# Minibinder variants against an Austropuccinia psidii gag domain protein

The target was the retrotransposon gag domain-containing protein from Austropuccinia psidii MF-1.

Target sequence: MFKEDCNIPDEYISAILHSLFTKSAKKWYYKMRQDHGKHSWPWWKEKIVSKWANDSWRLKMENSFEEAIFNIERDRPMSWFLKQKYRLTALHPDMSETMIHKRILRKCGGDLEHAIRSQCIGPCSTEDYINAMEGITSRTKIGRNWYKP

Starting binder: LNLFFDDDEEVSDDVKEAGDYSLFMMLMAIDAFVDFKQKGSPREDFVKKLDKYENEYLEVYYGLGFDKSPHARKPAKQFLKIIKLLKKLSE

The predicted pose of the binder on its target:
């Protein structure tokens, strides 16, 4: 998909790329620019992904998401939910936000997923799901006597 | 295998994860800018999208304790720098 960005002036892409890289990554960028010249953002994105978000990186993200199960005793709802969202977005950039949310809710466990869905009727924002999750988990923890179980 | 650190730098897995998150969020933000310029979408909608990305980034950053690691500050600063630049270029 190398021509979809041809209408964007190169000065925008160049400004972005010069700001994007630091340290040894900037040396890589200058060499790439020297060797290949001007290119569109899809071309540069592909090269960046190939270098720093390659198959090993993707495998790591896949494993991390598949192993992620929400644990009410250990995990913070907001941080946990957003971490899963970034993992899925990185793995599946074309996946809809609705599908991303659905996949994350399935990692909550059946009882928590059901409770969240009962509170969030229809399509909800990421914030809506997180707020519901925080409210439900907070009530569950409050119902536990620290000295009773 | 991290854009923000040299190969010989000893950084923890948590800091490497912070770098991965920053890289991905920067790529998403740049994609959004490119889409905004190509489609001629309202700048207001683009800025709202960047604000959403920034808010989500910061929630993960603080929620996972990345703020307590000096090395994780670098990827965060770079991400915020890109957000600021994209807003400027959208004017």
């Amino acid at each position: 998909m190398f021509k979809e960005d041809c209408n964007i002036p190169d000065e925008y892409i160049s400004a972005i790329l010069h700001s994007l890289f630091t340290k040894s990554a900037k040396k890589w960028y200058y060499k790439m620019r020297q060797d290949h010249g001007k290119h569109s953002w899809p071309w540069w994105k592909e090269k960046i992904v190939s270098k720093w978000a390659n198959d090993s990186w993707r495998l790591k993200m896949e494993n991390s998401f598949e192993e992620a199960i929400f644990n009410i005793e250990r995990d913070r709802p907001m941080s946990w939910f957003l971490k899963q969202k970034y993992r899925l977005t990185a793995l599946h950039p074309d996946m809809s936000e609705t599908m991303i949310h659905k996949r994350i809710l399935r990692k909550c466990g059946g009882d928590l997923e059901h409770a969240i869905r009962s509170q969030c009727i229809g399509p909800c924002s990421t914030e809506d799901y997180i707020n519901a999750m925080e409210g439900i988990t907070s009530r569950t923890k409050i119902g536990r006597n620290w000295y009773k179980p | 295998l991290n854009l923000f650190f040299d190969d010989d730098e000893e950084v923890s897995d948590d800091v490497k994860e912070a770098g991965d998150y920053s890289l991905f969020m920067m790529l998403m933000a740049i994609d959004a800018f490119v889409d905004f310029k190509q489609k001629g979408s309202p700048r207001e909608d683009f800025v709202k999208k960047l604000d959403k990305y920034e808010n989500e980034y910061l929630e993960v950053y603080y929620g996972l304790g990345f703020d307590k690691s000096p090395h994780a500050r670098k990827p965060a600063k770079q991400f915020l720098k890109i957000i600021k630049l994209l807003k400027k270029l959208s004017e």

All structures and binding effects described here were predicted by computation, and none was measured.

## Round 1: L1H+D31E

The binder's N-terminal loop residue L1 grazed target K51 and W52, while D31 in helix 1 hydrogen-bonded to target W41 and formed a salt bridge with target K45. With L1H+D31E, the modelled interaction stayed about the same, and the starting design remained the incumbent. E31 kept both bonds, suggesting that either acid could reach these partners, and H1 only brushed target W52.

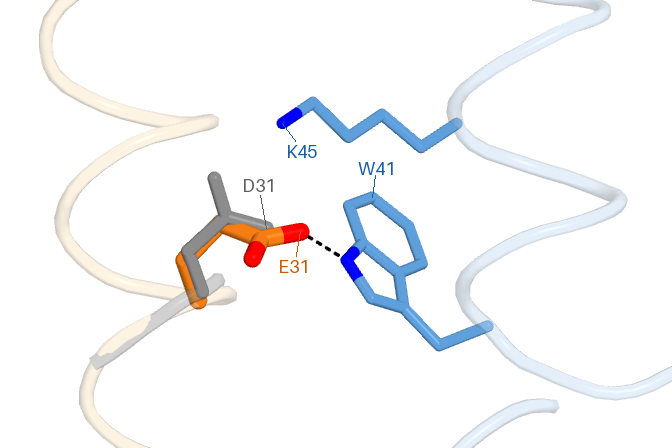
D31E is shown beside target W41 and K45, with the old side chain gray, the new one orange and target residues blue. The close-ups each come from a single predicted structure, whose polar contacts are dashed; some don't hold up in repeat predictions, and the text doesn't count them.

## Round 2: L1S

L1S alone put a small polar residue in place of the leucine that skimmed target K51 and W52. The modelled interaction was essentially unchanged. S1 made only glancing contact with target W52, and binder D6 lost its hydrogen bond to the backbone of target S24. The leucine had probably contributed little.

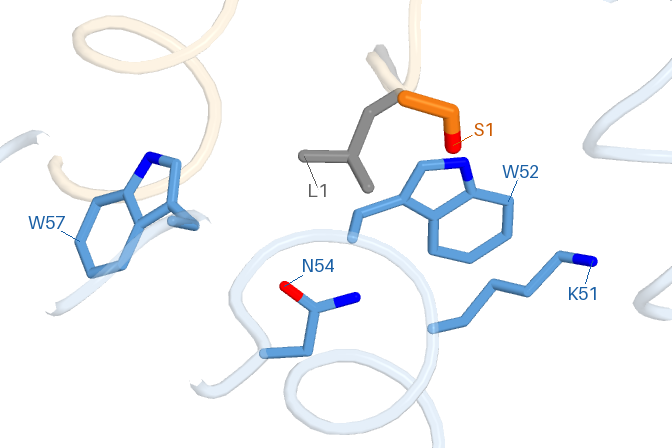
L1S is shown with target K51, W52, N54 and W57.

## Round 3: L3F

In the same loop, L3F replaced a leucine that rested against target F21 and W52. The modelled interaction got stronger, and this variant became the incumbent. F3 kept those partners and also reached target L20 and A25. The larger ring probably filled this hydrophobic, partly aromatic patch more completely, outweighing the contacts that binder D6 lost with target K23 and the S24 backbone.

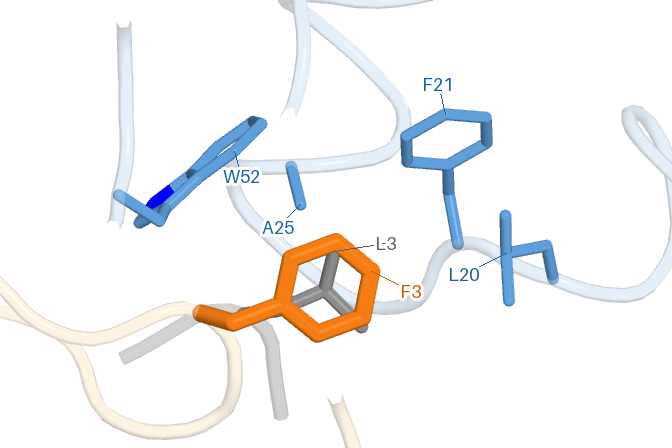
L3F is shown among target L20, F21, A25 and W52.

## Round 4: I30V+E59S

Binder I30 in helix 1 lay against target I16, L20 and W41, and binder E59 in helix 2 against target M78 and S79. Shortening both with I30V+E59S made no appreciable difference to the modelled interaction. V30 lost target L20 but held the rest, while S59 merely brushed target M78 and L82. Valine apparently preserved enough of the hydrophobic contact.

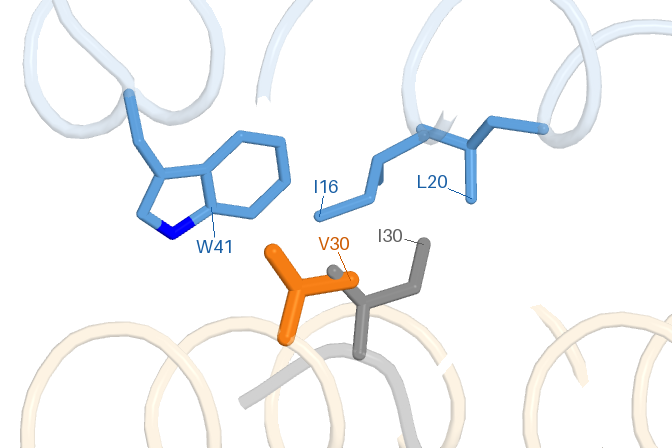
I30V is shown with target I16, L20 and W41.

## Round 5: F24I

F24I exchanged a helix 1 ring, which touched target A53, W57 and A90, for a branched aliphatic side chain. A stronger modelled interaction made this the new incumbent. I24 kept target W57 and A90 but not A53, and binder D6 regained its contacts with target K23 and the S24 backbone. The smaller residue may have let the helix settle more comfortably, though its own contacts did not explain the gain.

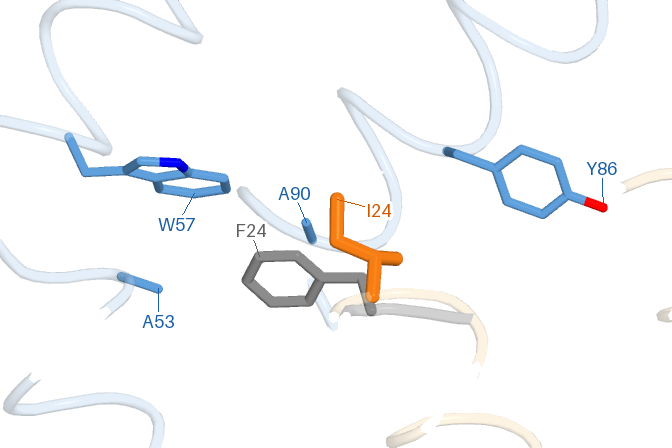
F24I is shown with target A53, W57, Y86 and A90.

## Round 6: L1S+E9D

L1S+E9D altered two binder loop residues: L1, now resting on target W52, and E9, which formed a salt bridge with target K23. The modelled interaction held roughly steady. Both new residues made only marginal contact, and binder D6 again lost target K23 and the S24 backbone. These loop contacts seemed dispensable, as exposed salt bridges often are.

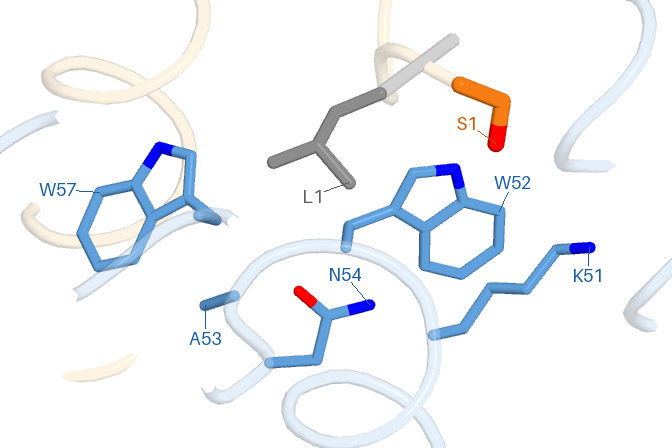
L1S is shown near target K51, W52, A53, N54 and W57.

## Round 7: I24K+L64Y

Binder I24 sat against target W57 and A90, and binder L64 in helix 2 against target K83. Under I24K+L64Y the modelled interaction got weaker, so the incumbent stayed. K24 touched target T89 and A90 but no longer W57, while Y64 touched target S79 and K83. Placing a charge at a largely hydrophobic site was a plausible cause, but the bulky tyrosine could also have contributed.

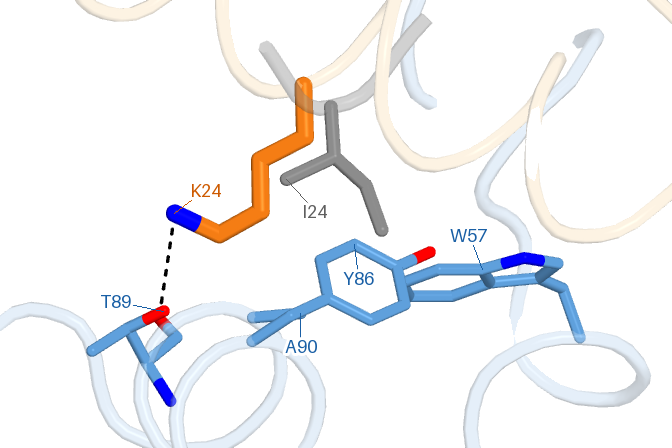
I24K is shown with target W57, Y86, T89 and A90.

## Round 8: G63N

G63N added a side chain in helix 2, where the glycine had scarcely met target R76 and S79. No clear shift in the modelled interaction followed. N63 lay against target M78 and L82 and made a backbone hydrogen bond to target S79. Losses elsewhere, including binder M28 against target T89, may have offset these additions.

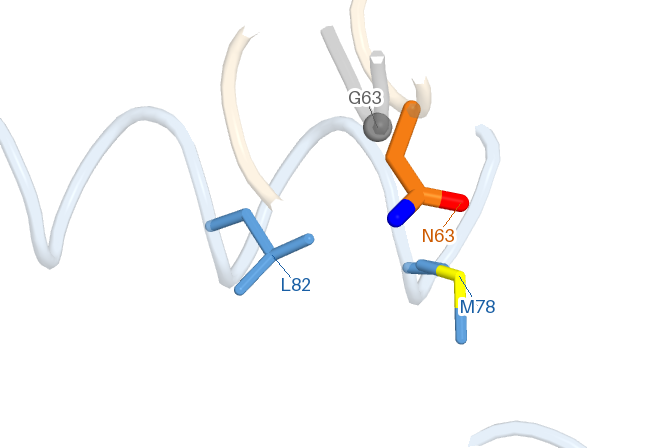
G63N is shown with target M78 and L82, with the old binder laid onto the new pose.

## Round 9: E59R

E59R reversed the charge of a residue that touched target M78 and L82 and hydrogen-bonded to target S79. The modelled interaction came out about level with the incumbent's. R59 kept target L82 and formed a salt bridge with target E127, but also sat near the positive target K85. Attraction and repulsion may have roughly cancelled.

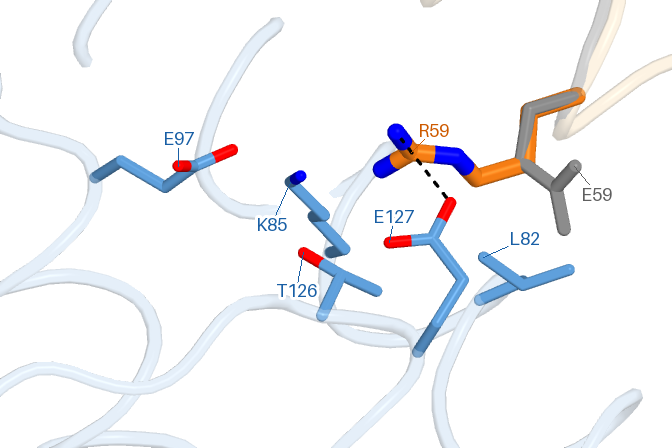
E59R is shown with target L82, K85, E97, T126 and E127, with the old binder laid onto the new pose.

## Round 10: L27Y+I82F

L27Y+I82F introduced rings in helices 1 and 3, where L27 contacted target W41 and I48, and I82 contacted target S19 and L20. The modelled interaction became far weaker, and the pair was dropped. Y27 lost target I48, while F82 extended to target I16 and binder L85 lost its contact there. The rings probably crowded a closely fitted surface, although neither change was tested alone.

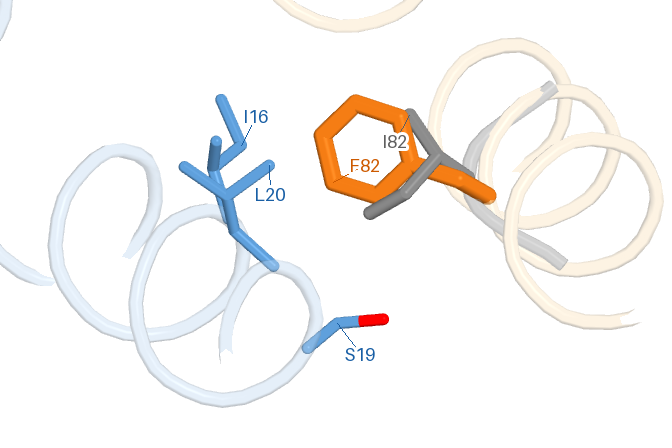
I82F is shown with target I16, S19 and L20.

## Round 11: E56D+L86K

Binder E56 in helix 2 touched target L82 and hydrogen-bonded to target Y86, while binder L86 in helix 3 lay on target I16. E56D+L86K left the modelled interaction much as it was. D56 lost those contacts and sat near the like-charged target E97, whereas K86 still touched target I16. A new hydrogen bond from binder E17 to target Y86 may have compensated.

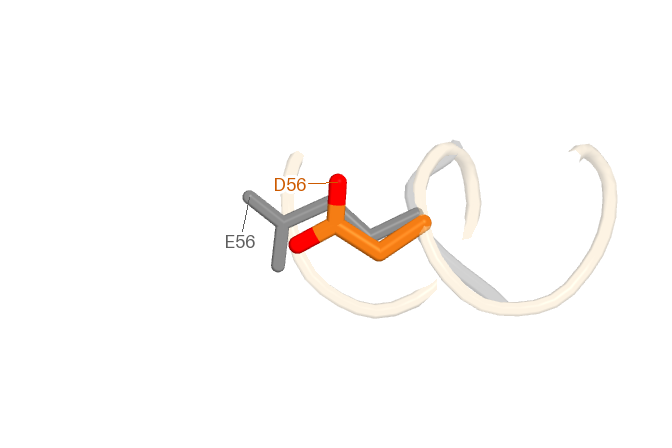
E56D is shown with the old binder laid onto the new pose and no target residue close enough to draw.

## Round 12: L86I

L86I swapped the binder leucine lying on target I16 for its isomer. The modelled interaction was neither clearly stronger nor weaker. I86 kept the same contact, as lysine had, suggesting that this position was undemanding about side-chain shape.

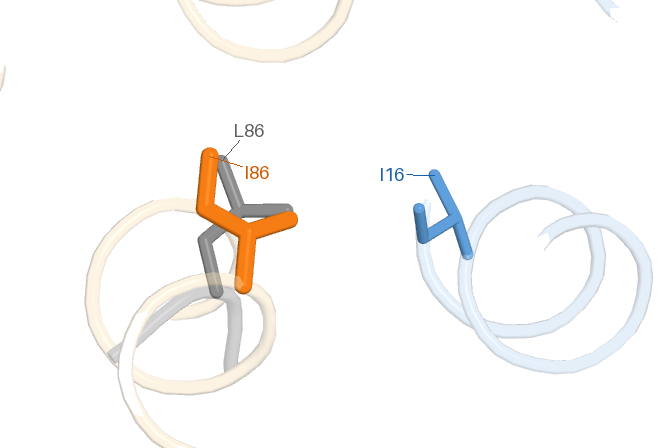
L86I is shown beside target I16.

## Round 13: A18F+M26Q

Both changes in A18F+M26Q fell in helix 1, where A18 had no consistent target contact and M26 touched target L20. Together they strengthened the modelled interaction and were carried into the incumbent. F18 only grazed target Y86, and Q26 stayed on target L20. Nearby, binder D14 took over the salt bridge to target K83 from binder E17, which gained contact with target M61 and a hydrogen bond to target Y86. Similar rearrangements had brought no benefit in rounds 8, 9 and 11, so the contacts left the gain unexplained.

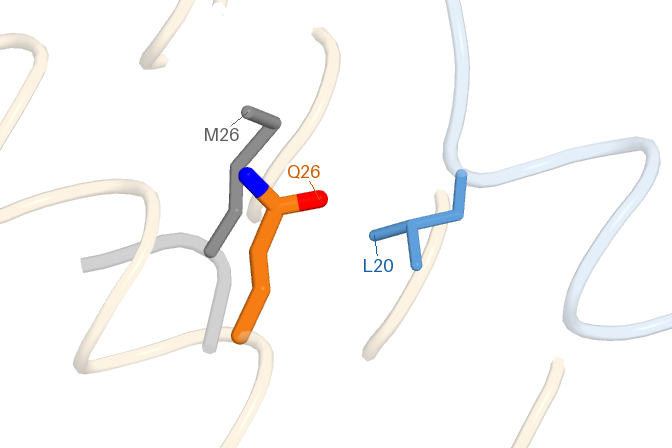
M26Q is shown beside target L20.

## Round 14: L64V

L64V shortened a helix 2 residue that by now touched target S79, L82, K83 and Y86. The strength of the modelled interaction hardly moved. V64 kept target L82, K83 and Y86 and made a backbone hydrogen bond to target S79, while binder F66 gained contact with target Y86. A smaller aliphatic residue seemed sufficient here.

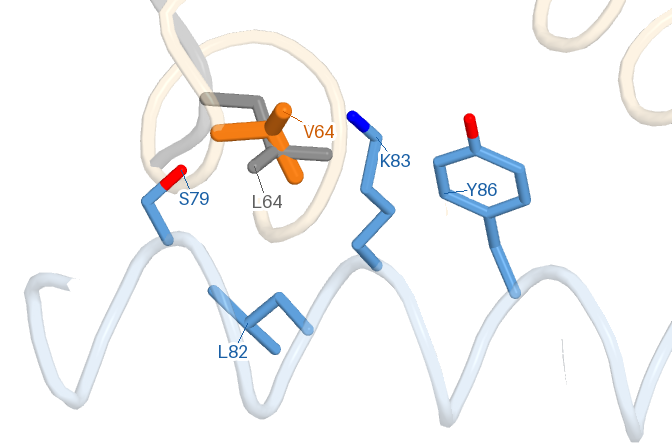
L64V is shown with target S79, L82, K83 and Y86.

## Round 15: F18V

F18V removed the recently added helix 1 ring, which skimmed target Y86. The modelled interaction remained comparable, and the incumbent kept F18. V18 made similarly faint contact, so the gain in round 13 apparently did not require an aromatic residue here.

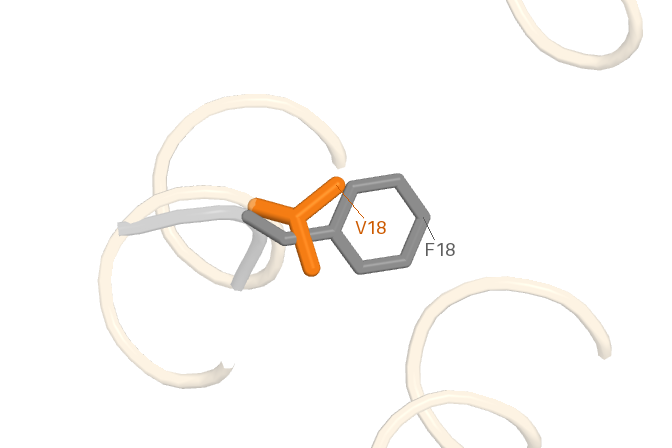
F18V is shown with no target residue near enough to draw.

## Round 16: K37I

In helix 1, binder K37 lay against target I8 and Y12. Replacing it through K37I had little effect on the modelled interaction. I37 kept target I8 but lost Y12, which suggested that neither the lysine's charge nor its full reach was essential.

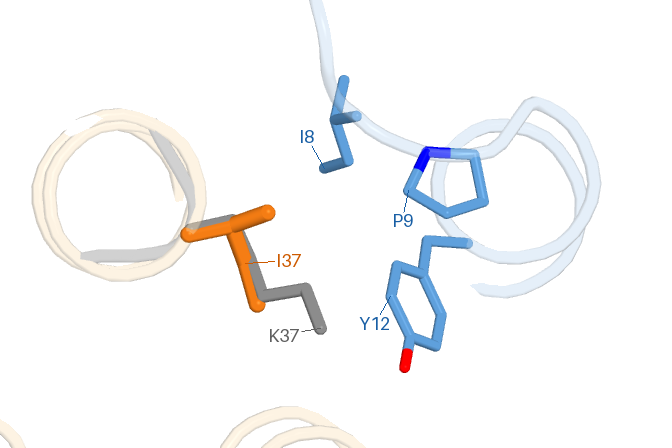
K37I is shown with target I8, P9 and Y12.

## Round 17: N2D

N2D placed a negative charge in the N-terminal loop, where the asparagine lightly touched target W52. The result was a modelled interaction of similar strength. D2 remained just as peripheral, which probably explained the tolerance, and binder L1 lost its packing against target W52 at no evident cost.

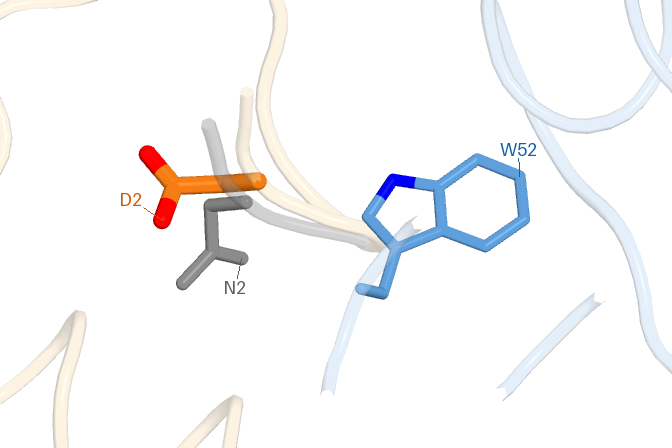
N2D is shown near target W52.

## Round 18: K37M

K37M replaced the lysine lying along target I8 and Y12 with an uncharged chain of similar length. The modelled interaction roughly matched the incumbent's. M37 kept both partners, consistent with the lysine having touched them mainly through its hydrocarbon stem.

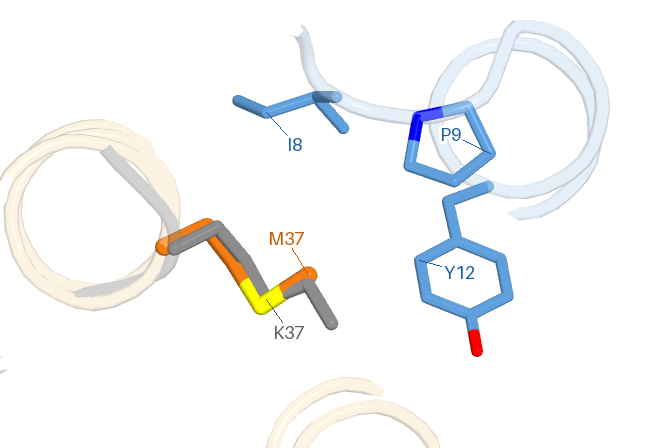
K37M is shown with target I8, P9 and Y12.

## Round 19: L23I+Q26M

In helix 1, L23 touched target I48 and Q26 touched target L20. L23I+Q26M, which restored the original methionine, left the modelled interaction about even, and the incumbent stood. I23 contacted target W52 instead, M26 stayed on target L20, and binder L1 and D6 gained contacts. This hinted that glutamine was not essential to the round 13 gain, although L23I could have masked a loss.

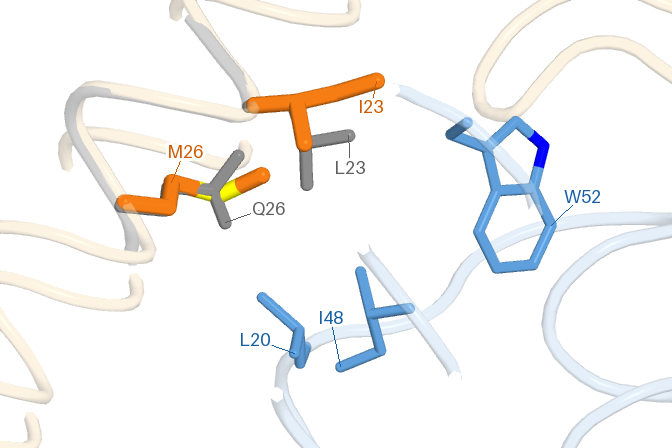
L23I+Q26M is shown with target L20, I48 and W52.

## L3F+F24I+A18F+M26Q

The best design overall was the incumbent from round 13, carrying L3F+F24I+A18F+M26Q. Its modelled interaction was far stronger than the starting design's, and its interface was predicted with confidence.

Final binder: LNFFFDDDEEVSDDVKEFGDYSLIMQLMAIDAFVDFKQKGSPREDFVKKLDKYENEYLEVYYGLGFDKSPHARKPAKQFLKIIKLLKKLSE

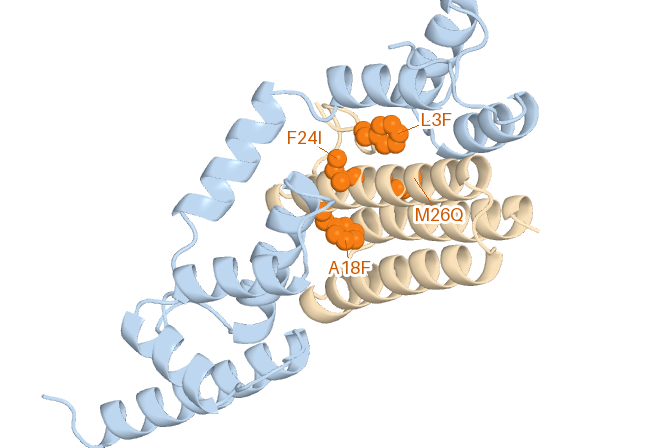
The whole final complex is shown with the target pale blue, the binder pale orange and the side chains that differ from the start as orange spheres.

## What the target wants from a binder

The predictions favored hydrophobic side chains sized to their sites. The clearest cases were an aromatic ring at binder position 3, against target L20, F21, A25 and W52, and isoleucine over phenylalanine at position 24, against target W57 and A90. Binder F18 and Q26 were favored as a pair, with neither shown to be necessary.

Much of the remaining modelled interface was also nonpolar. Binder L23, L27, I30, F33 and V34 in helix 1, with I82, L85, L86 and L89 in helix 3, covered the target surface formed by I8, Y12, I16, L20, W41 and I48. Binder Y21, V60 and an aliphatic residue at 64 met target Y86. Acidic binder residues supplied polar links: D14 to target K83, E17 to target Y86 and R87, D20 to target W57, and either acid at 31 to target W41 and K45. Many of these positions were never varied, so their importance was inferred from contacts alone.

The predictions disfavored lysine at binder position 24 combined with tyrosine at 64 and, most strongly, aromatic rings at 27 and 82 together. The changes tried at binder positions 1, 2, 9, 37, 56, 59, 63 and 86 made little predicted difference, even when they added a hydrogen bond or salt bridge.